Designing a minibinder against a phage tail protein

Target, phage tail protein: MRLQLENAKDKLDLDSVLMTGRGIQVTAGVTGFGLPPIQTRWTERAGDGAVFRSRRARPRDIDLPLTIVGRNRADLQALFSRLASMLAGPCRLRTIEDDGSSWWTTVHWVGGGQYAHGIDTHGPDDNEVDIVITVRAPDPYWTAEKASQKILGGAA

Starting binder: MKLDYWDMQEILNKLKKIAKKKTNKKEKKKYKRIYKVLLKQFRRGDKNGTFDDLTKSMFKRIKKLL

The two are predicted to dock like this:
């Protein structure tokens, strides 16, 4: 599984440190996948129990633990600025499975991502930082990327 | 491909050796940074007694490059 953030202007591959030794990397501890959060309504009876009235899905909160690795401290700031620009508006969070299938949802940044230089930064020349951002999907369901039309009769 | 605890340790050891062997400063830093990220994921999984799909996928991708 790989993660990406994308909008009309940019695409952030959250696997960049593994591929290049630099960039923005999602790390273990991603939360908020699985069944959507729900809210239920009940009307209490005069006696015991209650009547189930409704269930609705609520917005989905996703925590993204990130490691950002610059070539130097100035490059770390540039990578942070690129992340901040992505998070300044709505963007798509895309999941890509090992088989190449992908799913996306529109998200909004709702918290996290703050750090203190010299305290939270590490590595040579303070060029690395670990943060957690929280994004919220107003639609708690994933959209499948439209599969390519399967060509019938193809050989292996 | 199924990766177990020992496979992940072997990948980490290989990355550490590659980083030590590199003489190019830029390439040496690249492999040190890759090693550092994977080591962090391995230590988290080892501490928790389980490795999530993200961590397994990271190690699989790096194994293919090695």
């Amino acid at each position: 599984m790989r993660l990406q953030l994308e909008n009309a202007k940019d695409k952030l591959d959250l696997d960049s440190v593994l591929m290049t030794g630099r960039g923005i990397q999602v790390t273990a501890g991603v939360t908020g996948f699985g069944l959507p959060p729900i809210q239920t309504r009940w009307t209490e009876r005069a006696g015991d129990g209650a009547v189930f009235r409704s269930r609705r899905a609520r917005p989905r909160d996703i925590d993204l633990p990130l490691t950002i690795v610059g070539r130097n401290r100035a490059d770390l700031q540039a990578l942070f600025s690129r992340l901040a620009s992505m998070l300044a508006g709505p963007c798509r969070l895309r999941t890509i499975e090992d088989d190449g299938s992908s799913w996306w949802t529109t998200v909004h940044w709702v918290g996290g991502g703050q750090y203190a230089h010299g305290i939270d930064t590490h590595g040579p020349d303070d060029n690395e930082v670990d943060i957690v951002i929280t994004v919220r999907a107003p639609d708690p369901y994933w959209t499948a990327e439209k599969a390519s039309q399967k060509i019938l009769g193809g050989a292996a | 491909m199924k990766l177990d605890y020992w496979d992940m340790q072997e990948i980490l050891n290989k990355l550490k050796k590659i980083a030590k062997k590199k003489t190019n400063k830029k390439e040496k830093k690249k492999y040190k940074r890759i090693y550092k990220v994977l080591l962090k994921q391995f230590r988290r999984g080892d501490k928790n007694g389980t490795f999530d799909d993200l961590t397994k996928s990271m190690f699989k991708r790096i194994k293919k490059l090695l």

Every structure and outcome here is a computer prediction, and none has been checked by experiment.

1. Should Gln41Asn with Met58Val be considered a downgrade from the starting binder? Yes, a large predicted downgrade. Gln41, in the binder's second helix, rests on target Thr27 and Ala28, while Met58, in its third, covers target Leu18. The variant has no reliable pose. Shorter side chains may fall short of these partners, but either replacement could be responsible, and the starting binder remains the working design.

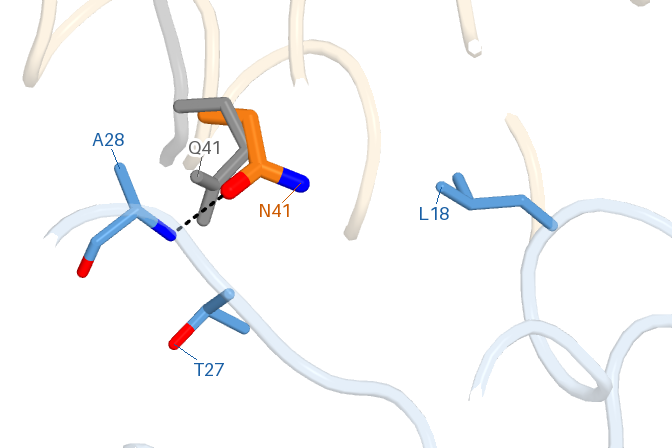
Gln41Asn near target Leu18, Thr27 and Ala28, with the old side chain gray, the new one orange and target residues blue. These views use one predicted model apiece and draw its polar contacts as dashes; the discussion ignores those that don't recur across predictions.

2. Is the Lys36Arg and Met58Arg variant predicted to bind more tightly than the working design? No, more weakly, and its placement is uncertain. Arginine could in principle keep the salt bridge from binder Lys36 to target Glu128. Met58Arg is the likelier culprit, since it brings a charge against the target's hydrophobic Leu18.

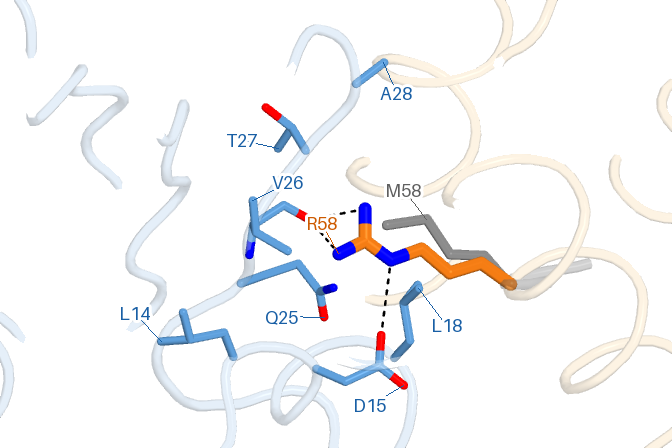
Met58Arg near target Asp15, Leu18 and Val26.

3. Up, down or flat: where do Gln41Leu and Ile62Glu send predicted binding? Sharply down. The binder loses a polar group beside target Thr27 and Ala28, and gains an acid where its Ile62 lay against target Leu18. Burying that charge is probably costly, although no dependable pose emerges to show it.

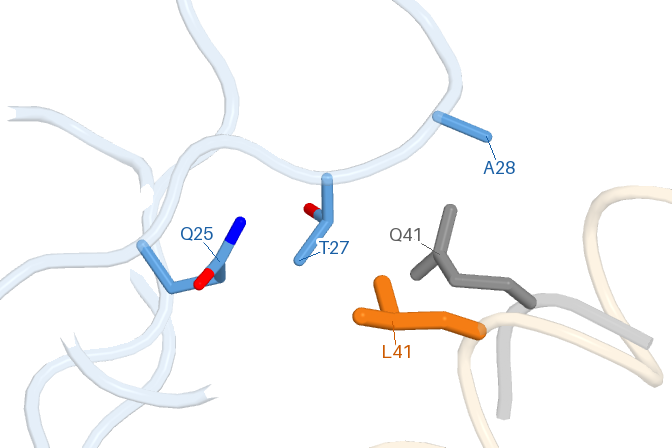
Gln41Leu, laid onto the earlier design's pose, near target Gln25, Thr27 and Ala28.

4. What impact do Asp52Pro and Leu65Gln have on predicted binding? Negligible, most likely. Asp52, in a binder loop, only grazes target Ala28 and Gly29, and proline makes no lasting contact. Binder position 65 stays at the fringe, near target Met19. The hydrogen bond from binder Ser57 to target Asp98 also disappears, suggesting it is dispensable. Neither replacement is kept.

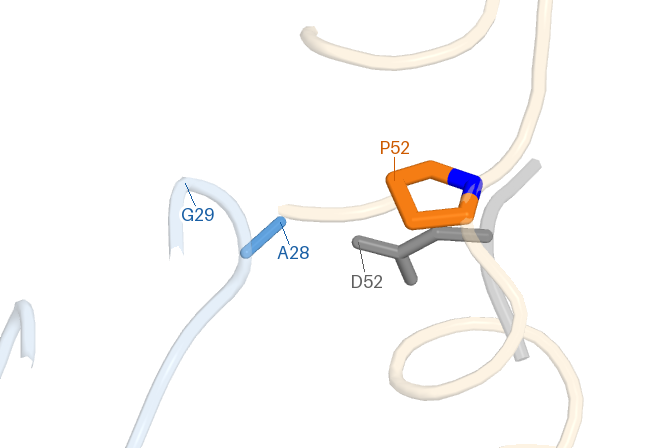
Asp52Pro near target Ala28 and Gly29.

5. Do Ser57Lys and Arg61Leu amount to a downgrade? Yes, a predicted downgrade, with no trustworthy pose. Binder Ser57 hydrogen-bonds to target Asp98 and the backbone of Met1, while binder Arg61 lies along target Arg2 and pairs with Asp15. Leucine cannot form that salt bridge, and lysine may crowd the space serine occupied.

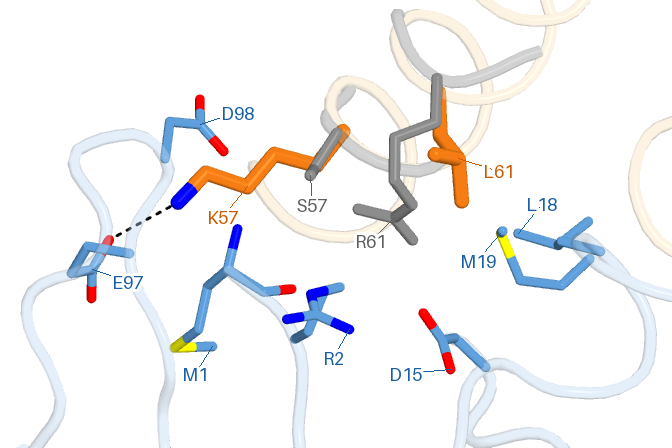
Arg61Leu and Ser57Lys near target Met1, Arg2, Asp15 and Asp98.

6. Does Met58Arg with Leu65Phe give tighter modelled binding? No, binding is predicted to weaken, and the pose is unresolved. Binder Leu65 only brushes target Met19, whereas binder Met58 sits on target Leu18. A second setback involving Arg58 strengthens the suspicion that charge is unwelcome there, though it is never tested alone.

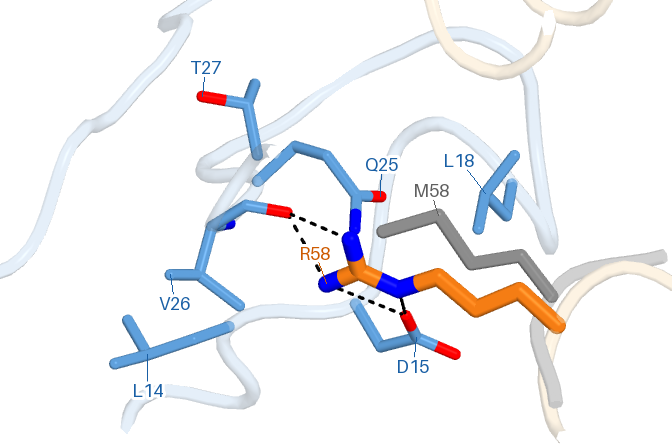
Met58Arg near target Leu14, Asp15, Leu18 and Val26.

7. With Gln41Ser and Leu54Trp, is predicted binding up, down or flat? Flat. Binder Leu54 contacts target Met1, Val26 and Thr27; tryptophan gives up Thr27 but reaches Arg2, Leu3, Val30 and Phe33. Meanwhile, binder Ser41 largely withdraws from target Thr27 and Ala28. Gain and loss may cancel, and shortening position 41 is evidently not always ruinous. The working design stays.

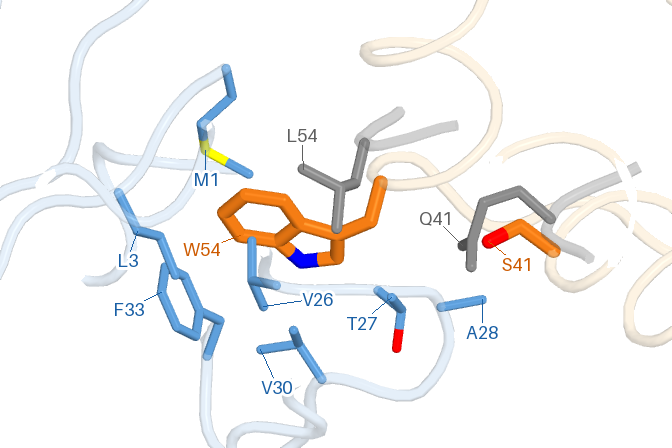
Leu54Trp and Gln41Ser near target Met1, Leu3, Val26, Thr27, Ala28, Val30 and Phe33.

8. How would you describe the expected impact of Lys60Glu and Ile62Val? Probably negligible. Binder Lys60 scarcely meets target Asp98, and glutamate puts a like charge nearby without evident cost. Binder Val62 loosens the contact with target Leu18, while binder Leu65 settles onto target Met19. Set beside design 3, this suggests position 62 accepts a smaller hydrophobe more readily than an acid.

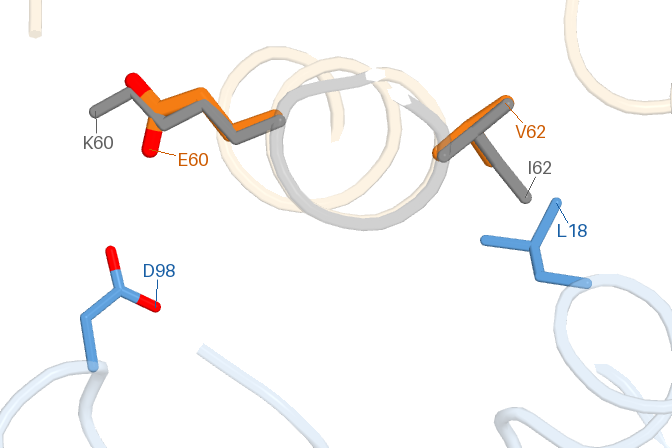
Ile62Val and Lys60Glu near target Leu18 and Asp98.

9. Is the Asp52His and Leu65Lys variant a step down? No, it is predicted to be a lateral move. Both binder positions start with only glancing contacts. Histidine now leans on target Ala28, and lysine hydrogen-bonds to the backbone of target Met19. These additions may be too exposed to solvent to matter, and neither is kept.

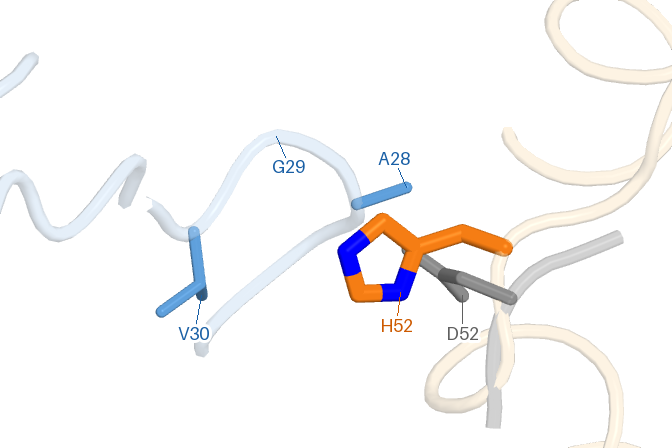
Asp52His near target Ala28, Gly29 and Val30.

10. Are Lys36Leu and Arg61Glu expected to tighten binding? No, predicted binding is much weaker, with no credible pose. Leucine cannot replace binder Lys36 in its salt bridge to target Glu128, and glutamate would face target Asp15 with a repelling charge where binder Arg61 attracted it. Either change could explain the loss.

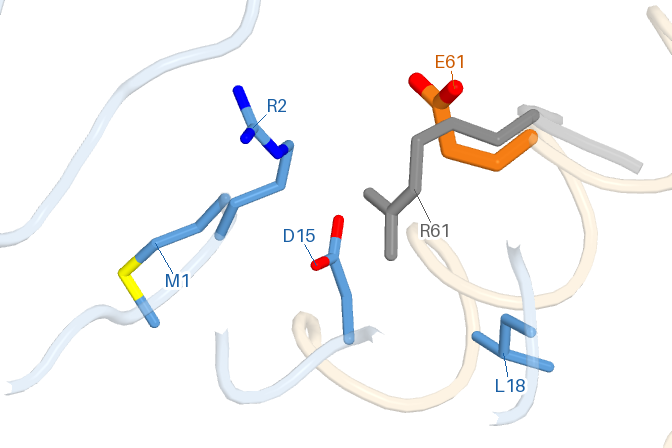
Arg61Glu near target Met1, Arg2, Asp15 and Leu18.

11. Which way do Leu38Phe and Arg61Lys move predicted binding? Neither way; it stays flat. Binder Phe38 retains leucine's contact with target Leu18 and adds Gln25. Binder Lys61 keeps the bridge to target Asp15 and reaches Leu18 and the Met1 backbone, though it sits near the like-charged Arg2. Together with designs 5 and 10, this points to positive charge as the useful feature at 61. The working design is unchanged.

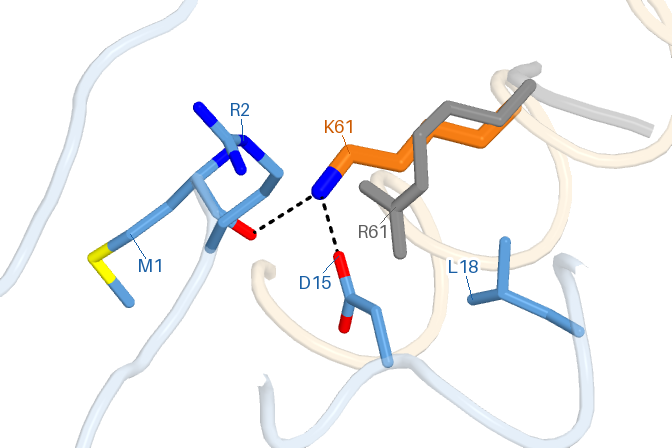
Arg61Lys near target Met1, Arg2, Asp15 and Leu18.

12. What is the predicted effect of Arg33Asp with Lys60Thr? Negative, most likely, and the binder cannot be placed with confidence. Its Arg33, in the second helix, stretches across target Gly21 and Val69. Aspartate lacks that reach and brings an acid near target Glu128. Since binder position 60 hardly engages target Asp98 and tolerated glutamate, suspicion falls on Arg33Asp.

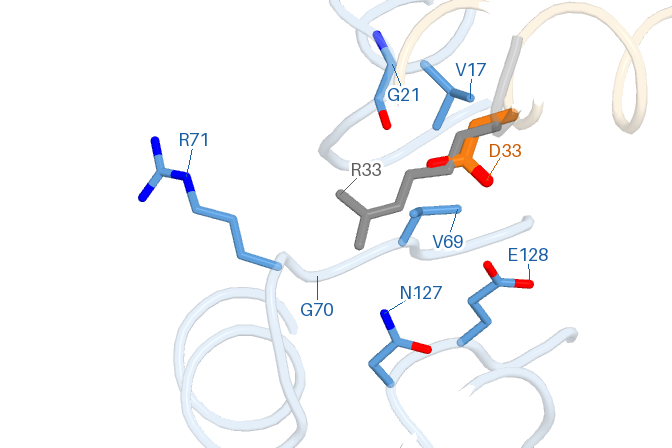
Arg33Asp near target Gly21, Val69 and Glu128.

13. Should Arg44Tyr with Asp53Glu count as a downgrade? No, a large predicted upgrade. Binder Arg44 touched target Ala28, and tyrosine covers both Ala28 and Gly29, perhaps because a flat ring suits a loop with so little side chain. Binder Glu53 just reaches target Met1, where aspartate had no stable contact. Binder Val37, Lys40 and Met58 also gain packing on target Gln25, Thr27 and Val26, respectively. The credit cannot be divided, and both replacements enter the working design.

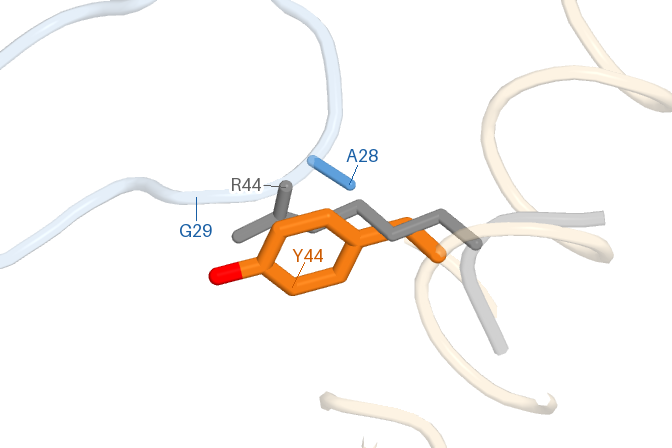
Arg44Tyr near target Ala28 and Gly29.

14. Do Ile34Val and Ser57Gly make the working design bind more tightly in the model? Yes, predicted binding is tighter. Binder Val34 keeps isoleucine's contact with target Leu18, which binder Val37 now joins. Glycine gives up serine's hydrogen bonds to target Met1 and Asp98, but binder Glu53 now packs against Met1 and bonds to it backbone to backbone. Smaller side chains may allow a closer fit, even though binder Lys40 loses its hold on target Thr27, Thr67 and Asp130. Both replacements are carried forward.

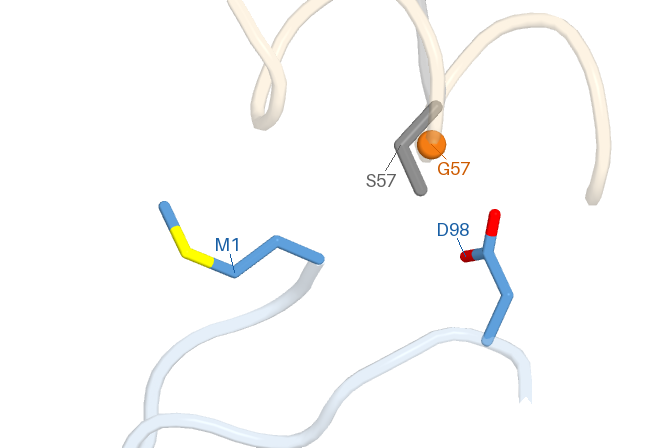
Ser57Gly near target Met1 and Asp98.

15. Is predicted binding up, down or flat with Lys36Arg and Lys63Tyr? Flat, so neither is adopted. Binder Arg36 preserves the salt bridge to target Glu128, and binder position 63 makes no persistent contact as either residue. This tolerance of Arg36 further implicates Met58Arg in design 2.

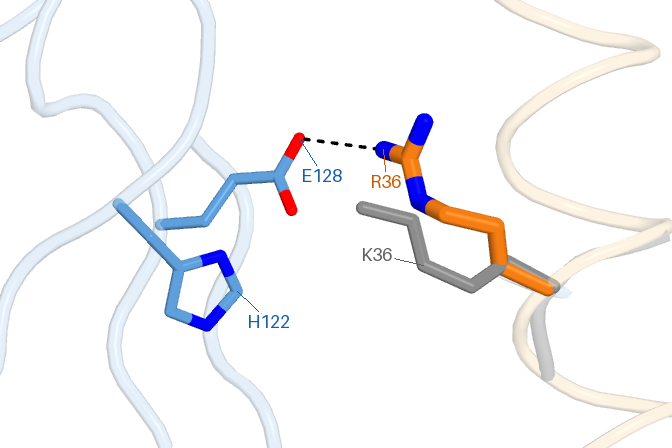
Lys36Arg near target His122 and Glu128.

16. How do Arg33Phe and Leu54Tyr affect expected binding? Very negatively, most likely, leaving no reliable pose. In the working design, binder Arg33 hydrogen-bonds to the target's Gly21 backbone and pairs with Glu128; phenylalanine can do neither. Binder Leu54 nestles among target Met1, Leu3 and Val30, where tyrosine's hydroxyl may fit poorly. Tryptophan was tolerated there earlier, so bulk alone is an unconvincing explanation.

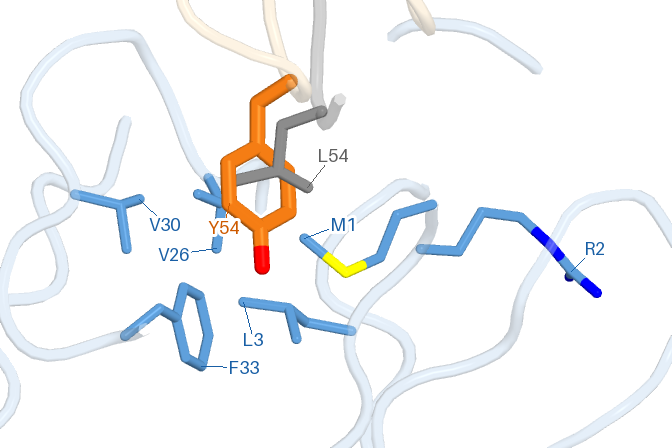
Leu54Tyr near target Met1, Leu3, Val26, Val30 and Phe33.

17. Are Arg43Lys and Leu65Gln a downgrade from the working design? No, essentially a lateral move in the prediction. Binder position 43 has no regular target partner before or after. Binder Leu65 now rests on target Met19, and glutamine only skims Leu18 and Met19, so this packing appears to contribute little. Neither replacement is retained.

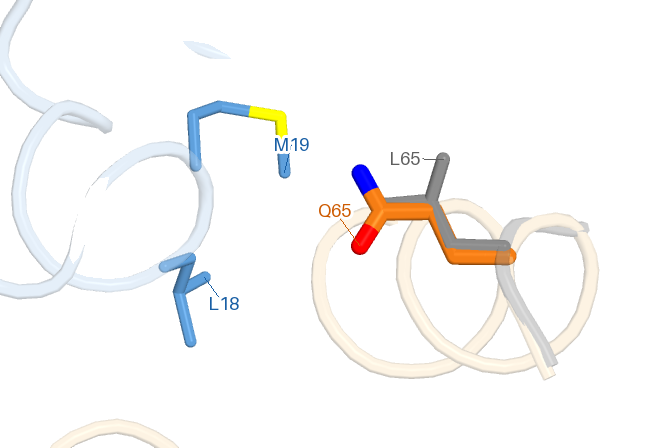
Leu65Gln near target Leu18 and Met19.

18. Would Lys36Gln with Lys40Leu be expected to bind more tightly? No, predicted binding is weaker. Binder Leu40 packs against target Thr27 and Ala28, which lysine only grazed, but binder Gln36 loses the salt bridge to target Glu128. The lost bridge is a plausible cause, although removing the charge near target Asp130 may also matter.

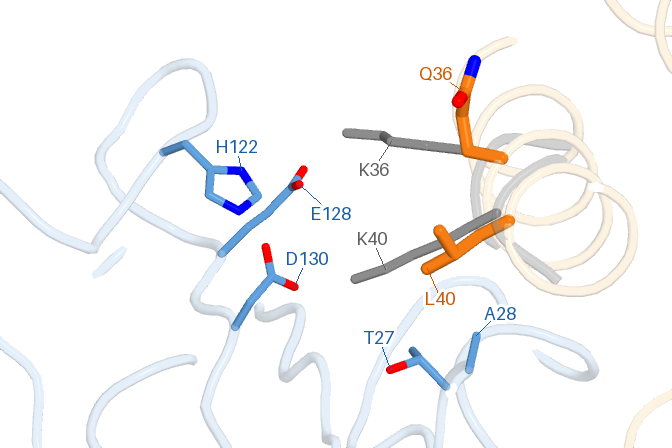
Lys40Leu and Lys36Gln near target Thr27, Ala28, Glu128 and Asp130.

19. Do Leu3Met and Lys36Arg leave predicted binding up, down or flat? Flat, and neither is kept. Binder position 3, in a loop, forms no steady contact either way, and arginine at 36 again pairs with target Glu128. Binder Glu53 loses its contacts with target Met1 without apparent cost, which cautions against crediting them alone for the gain in design 14.

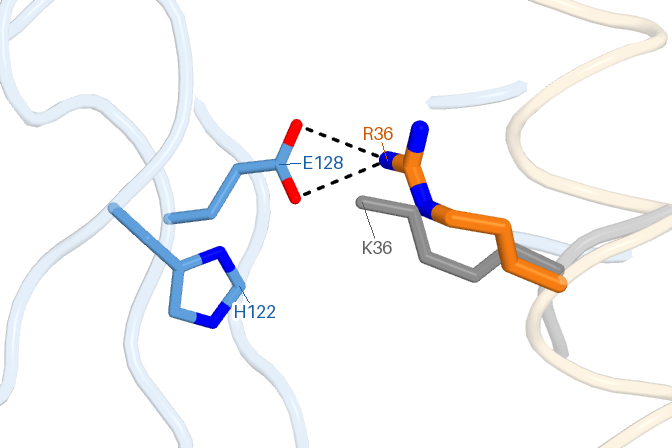
Lys36Arg beside target His122 and Glu128.

The best overall is design 14, which carries Ile34Val, Arg44Tyr, Asp53Glu and Ser57Gly. Its modelled interface is confident, and its predicted binding is far better than the starting binder's.

Final binder: MKLDYWDMQEILNKLKKIAKKKTNKKEKKKYKRVYKVLLKQFRYGDKNGTFDELTKGMFKRIKKLL

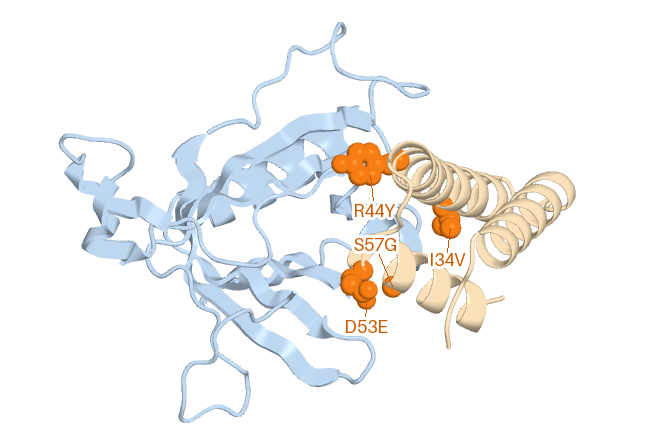
The whole final complex, with the target pale blue, the binder pale orange and the side chains that differ from the start as orange spheres.

What does this target want from a binder? The predictions favor a hydrophobic center, with binder Val34, Val37, Leu38, Met58 and Ile62 gathered around target Leu18, and binder Leu54 against target Met1, Leu3 and Val30. Around it they favor positive side chains: arginine at binder position 33 and lysine or arginine at 36 for target Glu128, and either one at 61 for target Asp15. Binder Gln41 and Tyr44 cover the target loop around Ala28. The gains come from Tyr44 paired with Glu53, and from the smaller Val34 paired with Gly57, so no single replacement can claim them.

Because replacements come in pairs, the warnings are inferences too. The predictions argue against charge at binder positions 58 and 62, against losing the positive side chains at 33, 36 and 61, and, less firmly, against bulk at 57. Binder positions 3, 43, 52, 60, 63 and 65 appear more forgiving, and extra contacts at the rim do not by themselves improve predicted binding.